A methionine on a helix of the target, a bacterial DNA ligase, lies against aromatic side chains of the starting antibody Fv. Acidic residues flank it, and a second helix offers further surface.

Target: MNINDLGKELRRMYDDGKVRKEQVAMIHLFAIKYADEIIMQDEKQNRVFEQILRYAELNNSYKTELSKGLKLASYVEIKKDI

Starting design: VH: EVQLVESGGGLVKPGGSLKLSCTASGFDLHEEHFSWVRQTPEKRLEWVAFILADESKKYYPDTVKGRFTISRDNAENTLYLQMSSLKSEDTAIYYCARGKIFRPSYWGLGTTLTVSS VL: DIQMTQSPSSLSASLGGRVTITCKASQDIDGFLAWYQHKPGKGPRLLIHYGHHIQPGIPSRFSGSGSGRDYSFSISNLEPEDVATYYCLQLSKKLSFGAGTKLELK

Computed backbone of the complex, before any changes:
């Protein structure tokens, strides 16, 4: 997925979690699920986070939550059907 | 039991081509990310290719881009690295690895490529 | 690209001792750094992720610290099985390995 596609996916996951008050948890889950695609972008992680959030139409302050989620990816695996 | 077995290494002259194979057993290849990592004679580690589980993207460092191609054949449960325009600096032990690029779950034992006149 | 300067290139230390290896990145990598152990005839083994997160099954005598551009990796209470080459890897922008540090016992 390119950064635009990643941003659209983050928006989808965020909105899905919002009705359950789990929007931050879904940001973490997104970063875990797409960790490799985020790492392999030809740009620094903080800049990649800013671009994803821009396409997701989410506040730039959520960079911290994306970073936390990416760091958690070494401890967890995501079931593919979420 | 999960295993990854690399093969196809050998001696090649500069400018030559070679295709490495990595055969998986104990799991289905199609659900996993894979990478090729090489160790040079100087003991340096270098990432050389990465492929997503859905094959939507393939990634290469600039040192091999345009010369190396990662691919998979899910029916044969085999990962490949096609190498062309080989240079002496491509001499290395080549490892395939299963899983996320930052924490591979399994590694092969490696196959040796030597590029020499 | 991000270059990793790993020091020292080799170490010799006694059983039960402590060693420290450093990696300096050419730019800020915000903790996106891993430490690997590599022994001949085996694949590299992930020890520490994100500067200090010890991986499951790794002894607590391994540790990592650092931030920004400057990172350290330490082994305390050295054991014979720690003889290996150790590498840092940055994950902030694609992947770059340090040159490695060969650890030997006296």
């Amino acid at each position: 997925m390119n950064i635009n596609d990643l941003g659209k996916e983050l928006r989808r996951m965020y909105d899905d979690g919002k009705v359950r008050k789990e929007q931050v948890a879904m940001i973490h889950l997104f970063a875990i699920k797409y960790a490799d695609e985020i790492i392999m972008q030809d740009e620094k992680q903080n800049r990649v986070f800013e671009q994803i959030l821009r396409y997701a139409e989410l506040n730039n302050s959520y960079k911290t939550e994306l970073s936390k989620g990416l760091k958690l990816a070494s401890y967890v695996e995501i079931k593919k059907d979420i | 039991e999960v295993q990854l077995v690399e093969s196809g290494g050998g001696l090649v002259k500069p400018g030559g081509s070679l295709k490495l194979s990595c055969t998986a057993s104990g799991f289905d290849l199609h659900e996993e990310h894979f990478s090729w990592v090489r160790q040079t004679p100087e003991k340096r580690l270098e990432w050389v290719a990465f492929i997503l589980a859905d094959e939507s993207k393939k990634y290469y460092p600039d040192t091999v881009k345009g010369r190396f191609t990662i691919s998979r054949d899910n029916a044969e449960n085999t990962l490949y690295l096609q190498m062309s325009s080989l240079k002496s600096e491509d001499t290395a032990i080549y490892y395939c690895a299963r899983g996320k690029i930052f924490r591979p779950s399994y590694w092969g034992l490696g196959t040796t490529l030597t590029v020499s006149s | 690209d991000i270059q990793m300067t790993q020091s020292p290139s080799s170490l010799s230390a006694s059983l039960g001792g402590r060693v420290t290896i450093t990696c300096k990145a050419s730019q800020d990598i915000d903790g996106f750094l891993a430490w690997y152990q590599h022994k001949p005839g085996k694949g590299p083994r992930l020890l520490i992720h994100y500067g200090h997160h010890i991986q499951p099954g790794i002894p607590s005598r391994f540790s990592g610290s650092g931030s920004g551009r400057d990172y350290s990796f330490s082994i305390s209470n050295l054991e014979p099985e720690d003889v290996a080459t150790y590498y840092c890897l940055q994950l902030s922008k694609k992947l770059s390995f340090g040159a490695g540090t060969k650890l030997e016992l006296k």

Every structure and binding effect here is a computational prediction, not a measurement. Binder residues are marked heavy or light and numbered sequentially along each chain. Unmarked residues, such as that methionine, M40, belong to the target.

## Round 1: heavy 102 and 103

Heavy F102->L + heavy R103->K alters CDR-H3, where the phenylalanine contacts A35, D36, I39, A73 and S74, and the arginine touches S74 and pairs with E77. The variant is predicted to bind better and becomes the running best.

The leucine keeps only I39, and the lysine hydrogen-bonds to the S74 backbone. Contacts thin out, so they do not explain the gain, and neither edit can be credited alone.

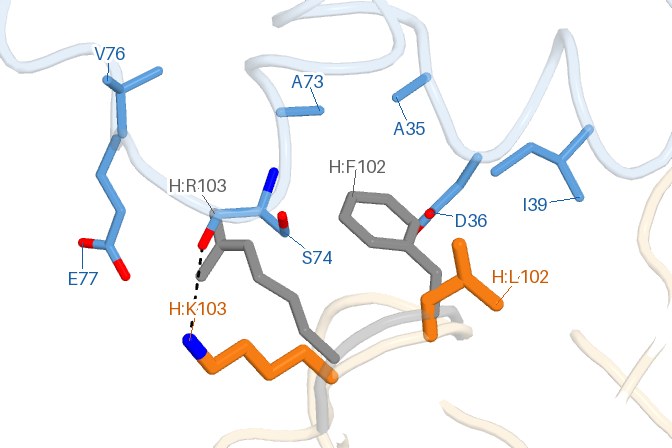
Heavy F102->L + heavy R103->K near D36, I39, S74 and E77, with old side chains gray, new ones orange and target residues blue. Throughout, dashed lines are the polar contacts of just the one model drawn; the description keeps to bonds found in a majority of the models.

## Round 2: heavy 101

Heavy I101->N replaces an isoleucine that rests on D36 and hydrogen-bonds to it through the backbone. The modelled interaction is favoured, and the edit is kept.

The asparagine preserves that bond and adds one to the V76 backbone. Heavy L102 gains contact with A35 and D36, while heavy K100 and heavy K103 lose hydrogen bonds to the target's backbone. The benefit may come from the whole loop resettling.

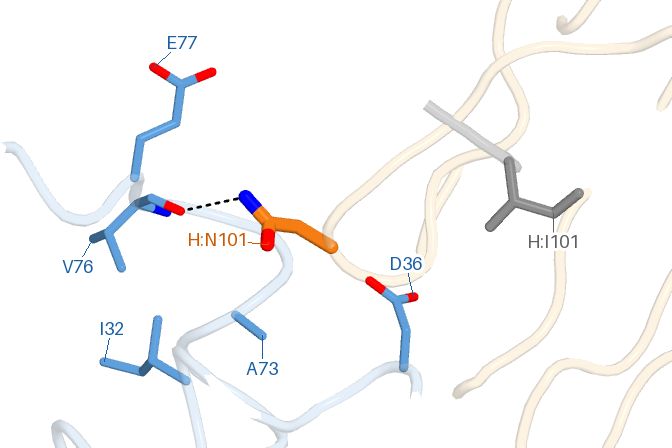
Heavy I101->N near D36 and V76, with the old binder laid onto the new pose.

## Round 3: heavy 52 and light 92

In heavy L52->K + light S92->T, the leucine starts against E37, and the serine bonds to Q45 through backbone and side chain. This form is expected to grip less tightly and is dropped.

The lysine makes a salt bridge with E37, but the threonine keeps only the backbone bond, and light L95 leaves M40. An exposed charge pair may be too little compensation.

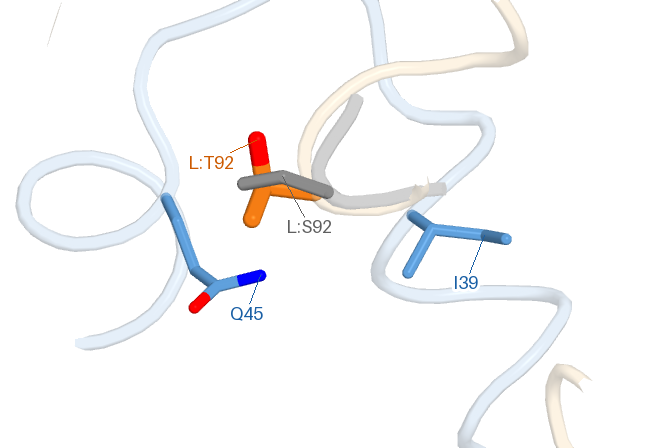
Light S92->T beside I39 and Q45.

## Round 4: heavy 50, 57 and 102

The edits are heavy F50->L + heavy K57->T + heavy L102->I. The phenylalanine covers D36 and M40, the lysine grazes M1, and the leucine contacts A35, D36, I39 and L70. Against the running best, they produce looser predicted binding and are discarded.

Heavy L50 loses D36, and heavy T57 remains peripheral. Heavy I102 picks up M40 but gives up A35, L70 and its backbone bond to D36. A poorer fit around D36 is a plausible cause.

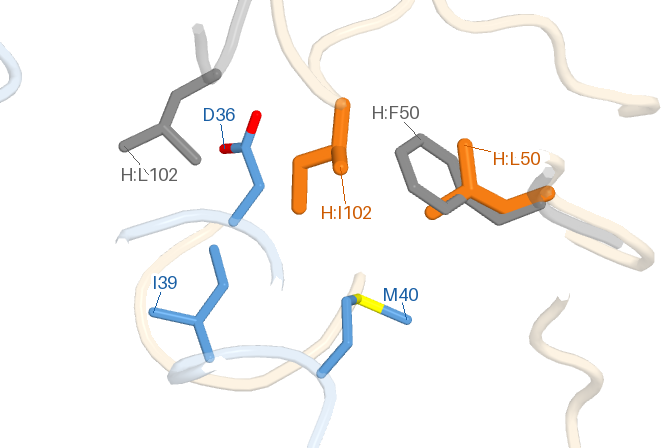
Heavy L102->I + heavy F50->L near D36, I39 and M40, with the old binder laid onto the new pose.

## Round 5: heavy 59 and light 27

Heavy Y59->G + light Q27->L changes a tyrosine lying on M40 and a glutamine that brushes K44. The pair greatly hinders predicted binding and is dropped.

No reliable pose emerges, so new contacts are unknown. Glycine would strip part of the aromatic cover from M40, which seems the likelier cause.

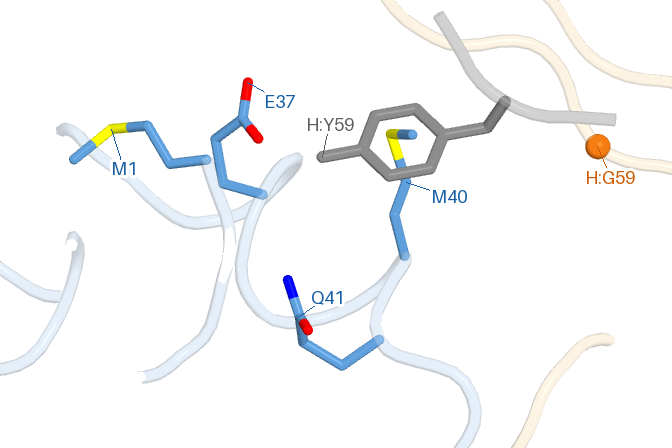
Heavy Y59->G near E37, M40 and Q41.

## Round 6: light 50 and 91

Light Y50->F + light L91->Y replaces a tyrosine against K71 and Y75 and a leucine just reaching I39 and Q45. The interface is predicted to be far weaker, and the running best stands.

The binder cannot be placed with confidence. A bulky ring at light 91 might crowd the interface, or the lost hydroxyl might matter.

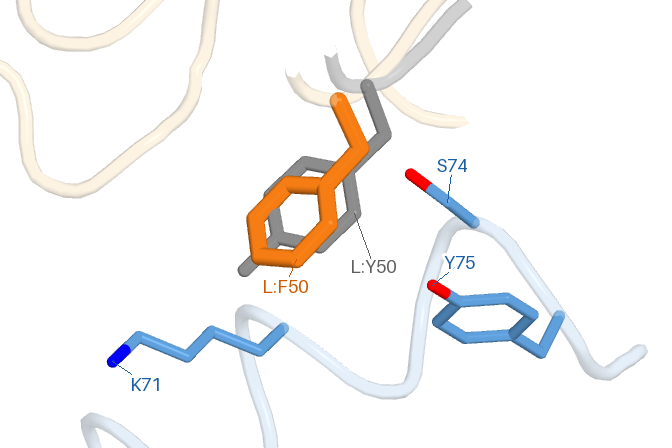
Light Y50->F near K71, S74 and Y75.

## Round 7: heavy 52 and 102, light 50

Heavy L52->F + heavy L102->R + light Y50->W enlarges the residues facing E37, the patch around I39, and K71 and Y75, respectively. Interaction is strongly disfavoured in the model, so none is kept.

The phenylalanine spreads onto D36 and M40. The arginine bonds to the L70 backbone but loses A35, and the tryptophan trades its partners for S74. Placing a charge against nonpolar I39 may be costly, as may the extra bulk.

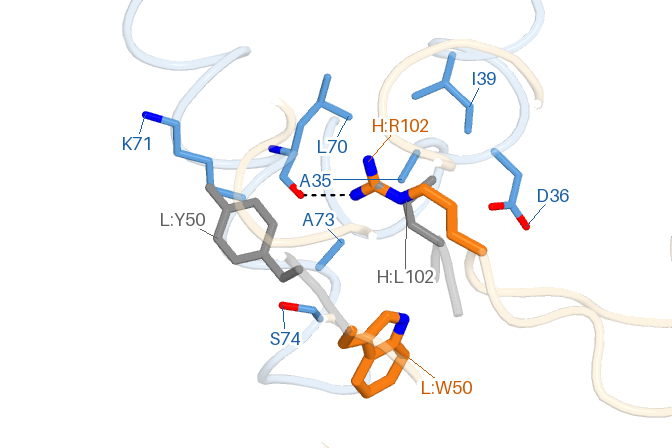
Heavy L102->R + light Y50->W near I39, L70, K71 and S74.

## Round 8: light 94

Light K94->R changes a CDR-L3 lysine that lies along M40, forms a salt bridge with D42 and bonds to I39 backbone to backbone. The arginine form is predicted to grip more tightly and becomes the running best.

The salt bridge goes, but the other contacts stay and a hydrogen bond to the M40 backbone appears. The broad guanidinium group probably suits the free carbonyls at this helix end.

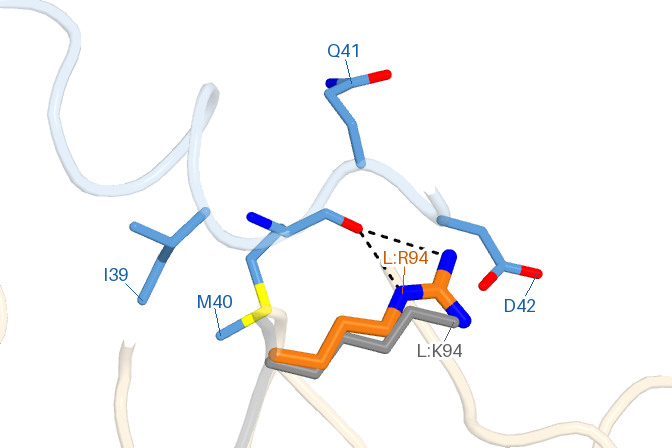
Light K94->R beside I39, M40 and D42.

## Round 9: heavy 99

Heavy G99->M adds a side chain at a CDR-H3 position with no steady target contact. It produces far looser computed binding and is discarded.

The methionine also makes no lasting contact. Heavy K100 gains a salt bridge with E77, while heavy H33 loses its hydrogen bond to D36. The loop may need glycine's small size or flexibility to hold its shape.

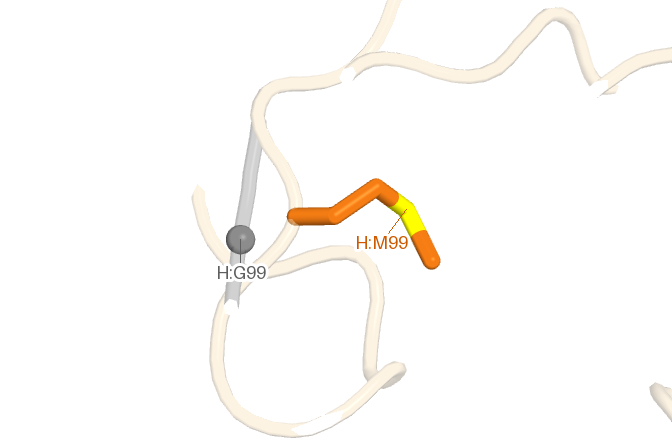
Heavy G99->M, with no target residue close enough to draw.

## Round 10: heavy 57, light 30 and 95

In heavy K57->R + light D30->N + light L95->F, the lysine skims M1, the aspartate pairs with K71, and the leucine touches M40. The set is expected to hinder binding and is dropped.

The arginine settles on M1 and the phenylalanine stays on M40, while the asparagine swaps the salt bridge for hydrogen bonds to S67 and K71. Losing the charge may contribute, as may heavy H33 losing its bond to D36.

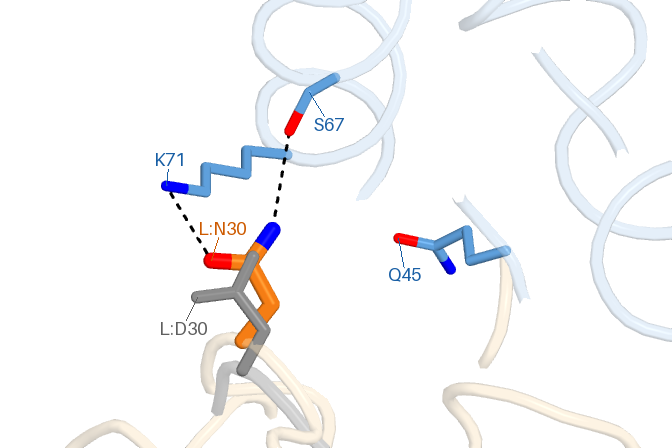
Light D30->N near S67 and K71.

## Round 11: heavy 52, light 92 and 94

Heavy L52->F + light S92->R + light R94->K changes the leucine on E37, the serine whose backbone bonds to Q45, and the arginine along M40 and D42. Predicted binding is much worse, and the running best stays.

The new residues at heavy 52 and light 92 both add contacts, but the lysine forfeits the M40 backbone bond. Undoing round 8 probably explains part of the loss. Heavy F52 is also suspect, given round 7, but is not isolated.

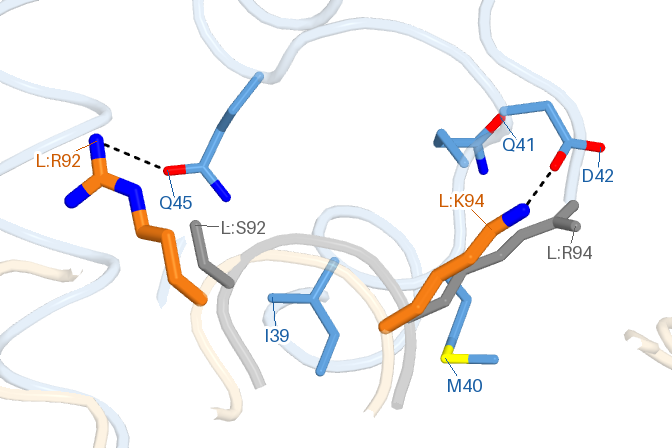
Light R94->K + light S92->R near M40, D42 and Q45.

## Round 12: heavy 102

Heavy L102->I swaps a leucine that contacts A35, D36 and I39 for its isomer. The modelled interaction is disfavoured, and leucine stays.

The isoleucine keeps the same partners, yet heavy H33 and heavy N101 lose hydrogen bonds to D36, and light L91 leaves I39. Branching next to the backbone probably nudges the neighbours out of place, which also fits round 4.

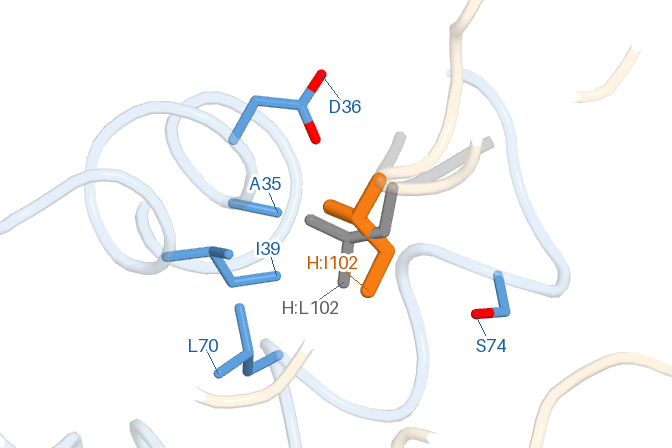
Heavy L102->I near A35, D36 and I39.

## Round 13: light 32 and 94

Light F32->R + light R94->Y replaces the ring on L70 and K71 and the arginine bonded to the M40 backbone. This form is predicted to grip far less tightly and is discarded.

There is no dependable pose to inspect. Arginine at light 32 could repel K71, and tyrosine is unlikely to reproduce the hydrogen bonding of light R94.

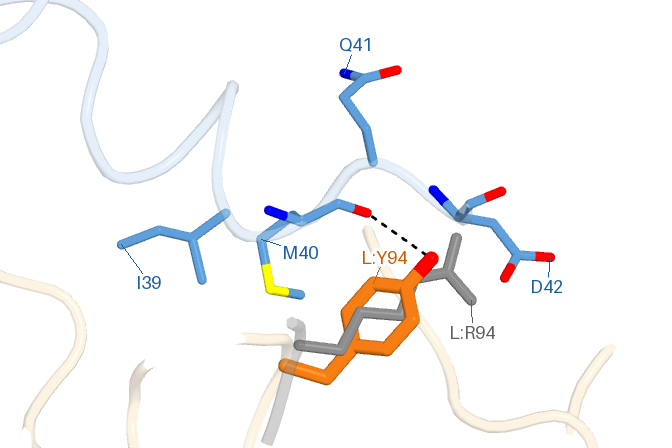
Light R94->Y near I39, M40 and D42.

## Round 14: heavy 31 and 102

Heavy E31->D + heavy L102->V shortens a glutamate that just reaches K80 and the leucine on A35, D36 and I39. The pair produces looser computed binding and is dropped.

The aspartate has no steady partner, the valine loses A35, and light L91 again leaves I39. Valine branches like isoleucine, so the same shape problem may apply.

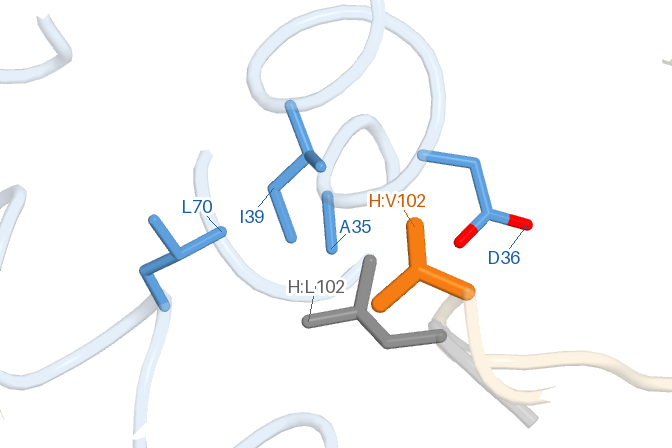
Heavy L102->V near A35, D36 and I39.

## Round 15: heavy 33 and light 53

Heavy H33->N + light H53->L replaces two histidines. The first touches and hydrogen-bonds to D36, and the second has no stable contact. The edits are predicted to help binding and enter the running best.

The asparagine retains the D36 bond, the leucine lies on S74 and Y75, and light H52 gains a hydrogen bond to Y75. Nonpolar cover for that tyrosine is a plausible source of the gain, though the edits are not separated.

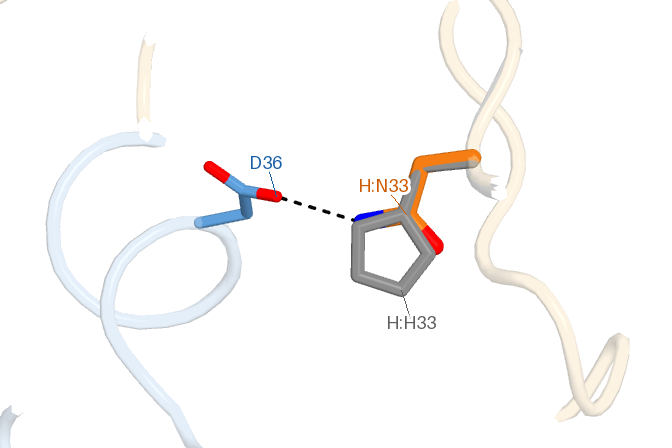
Heavy H33->N beside D36.

## Round 16: light 32 and 53

In light F32->Y + light L53->D, the phenylalanine starts on Q45, L70 and K71, and the leucine on S74 and Y75. The interface is predicted to be far weaker, so neither edit is kept.

The pose is too uncertain to read. Both edits add polarity where nonpolar side chains cover the second helix, and burying a hydroxyl or carboxylate there could be costly.

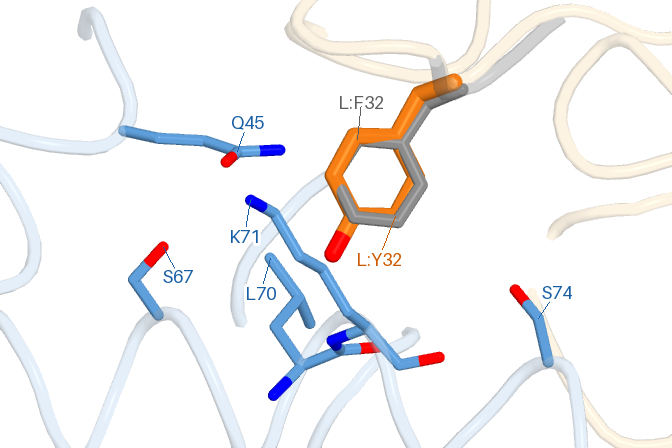
Light F32->Y near Q45, L70 and K71, with the variant laid onto the earlier design's pose.

## Round 17: heavy 101, light 91 and 93

The edits are heavy N101->L + light L91->V + light K93->Q. The asparagine's backbone bonds to D36, the leucine touches I39, and the lysine contacts E43 and pairs with D42. Interaction is favoured in the model, and all are kept.

Heavy L101 holds the backbone bond and nestles against D36, I39 and M40, while heavy L102 shifts from A35 and D36 to A73. The valine only grazes I39, and the glutamine keeps just E43. Added nonpolar packing may outweigh the lost salt bridge. Since asparagine beats isoleucine in round 2, shape and surroundings probably matter at heavy 101 as well as polarity.

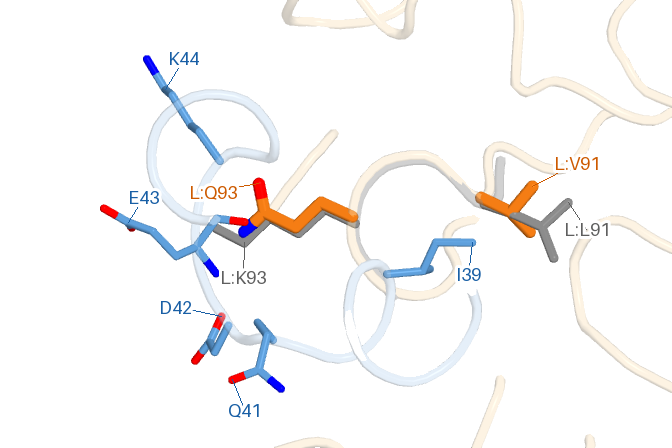
Light K93->Q + light L91->V near I39, D42 and E43.

## What the target wants

The round 17 design is the best overall, with a confidently modelled interface and far better predicted binding than the start.

Final design: VH: EVQLVESGGGLVKPGGSLKLSCTASGFDLHEENFSWVRQTPEKRLEWVAFILADESKKYYPDTVKGRFTISRDNAENTLYLQMSSLKSEDTAIYYCARGKLLKPSYWGLGTTLTVSS VL: DIQMTQSPSSLSASLGGRVTITCKASQDIDGFLAWYQHKPGKGPRLLIHYGHLIQPGIPSRFSGSGSGRDYSFSISNLEPEDVATYYCLQVSQRLSFGAGTKLELK

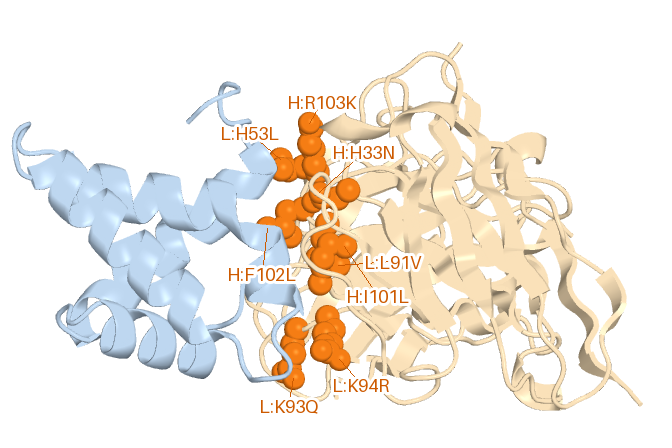
The final complex, with the target pale blue, the binder pale orange and side chains that differ from the start as orange spheres.

The predictions favour nonpolar cover for I39 and M40: aromatics at heavy 47, 50 and 59, and leucines at heavy 101, heavy 102 and light 95. Beside that patch, D36 takes hydrogen bonds from heavy N33 and the heavy 101 backbone, and arginine is preferred to lysine at light 94, where it reaches the M40 backbone.

From L70 to Y75, the favoured design presents light F32, light Y50 and light L53. Charges pair up around the edge: light D30 with K71, heavy K103 with E77, and heavy E31 with K80.

Single edits argue against methionine in place of heavy G99 and isoleucine at heavy 102. Combined edits suggest, less firmly, avoiding bulk at heavy 52 and light 91, added polarity at light 32 and light 53, and loss of the heavy Y59 ring. Extra contacts or salt bridges alone are a poor guide to predicted binding here.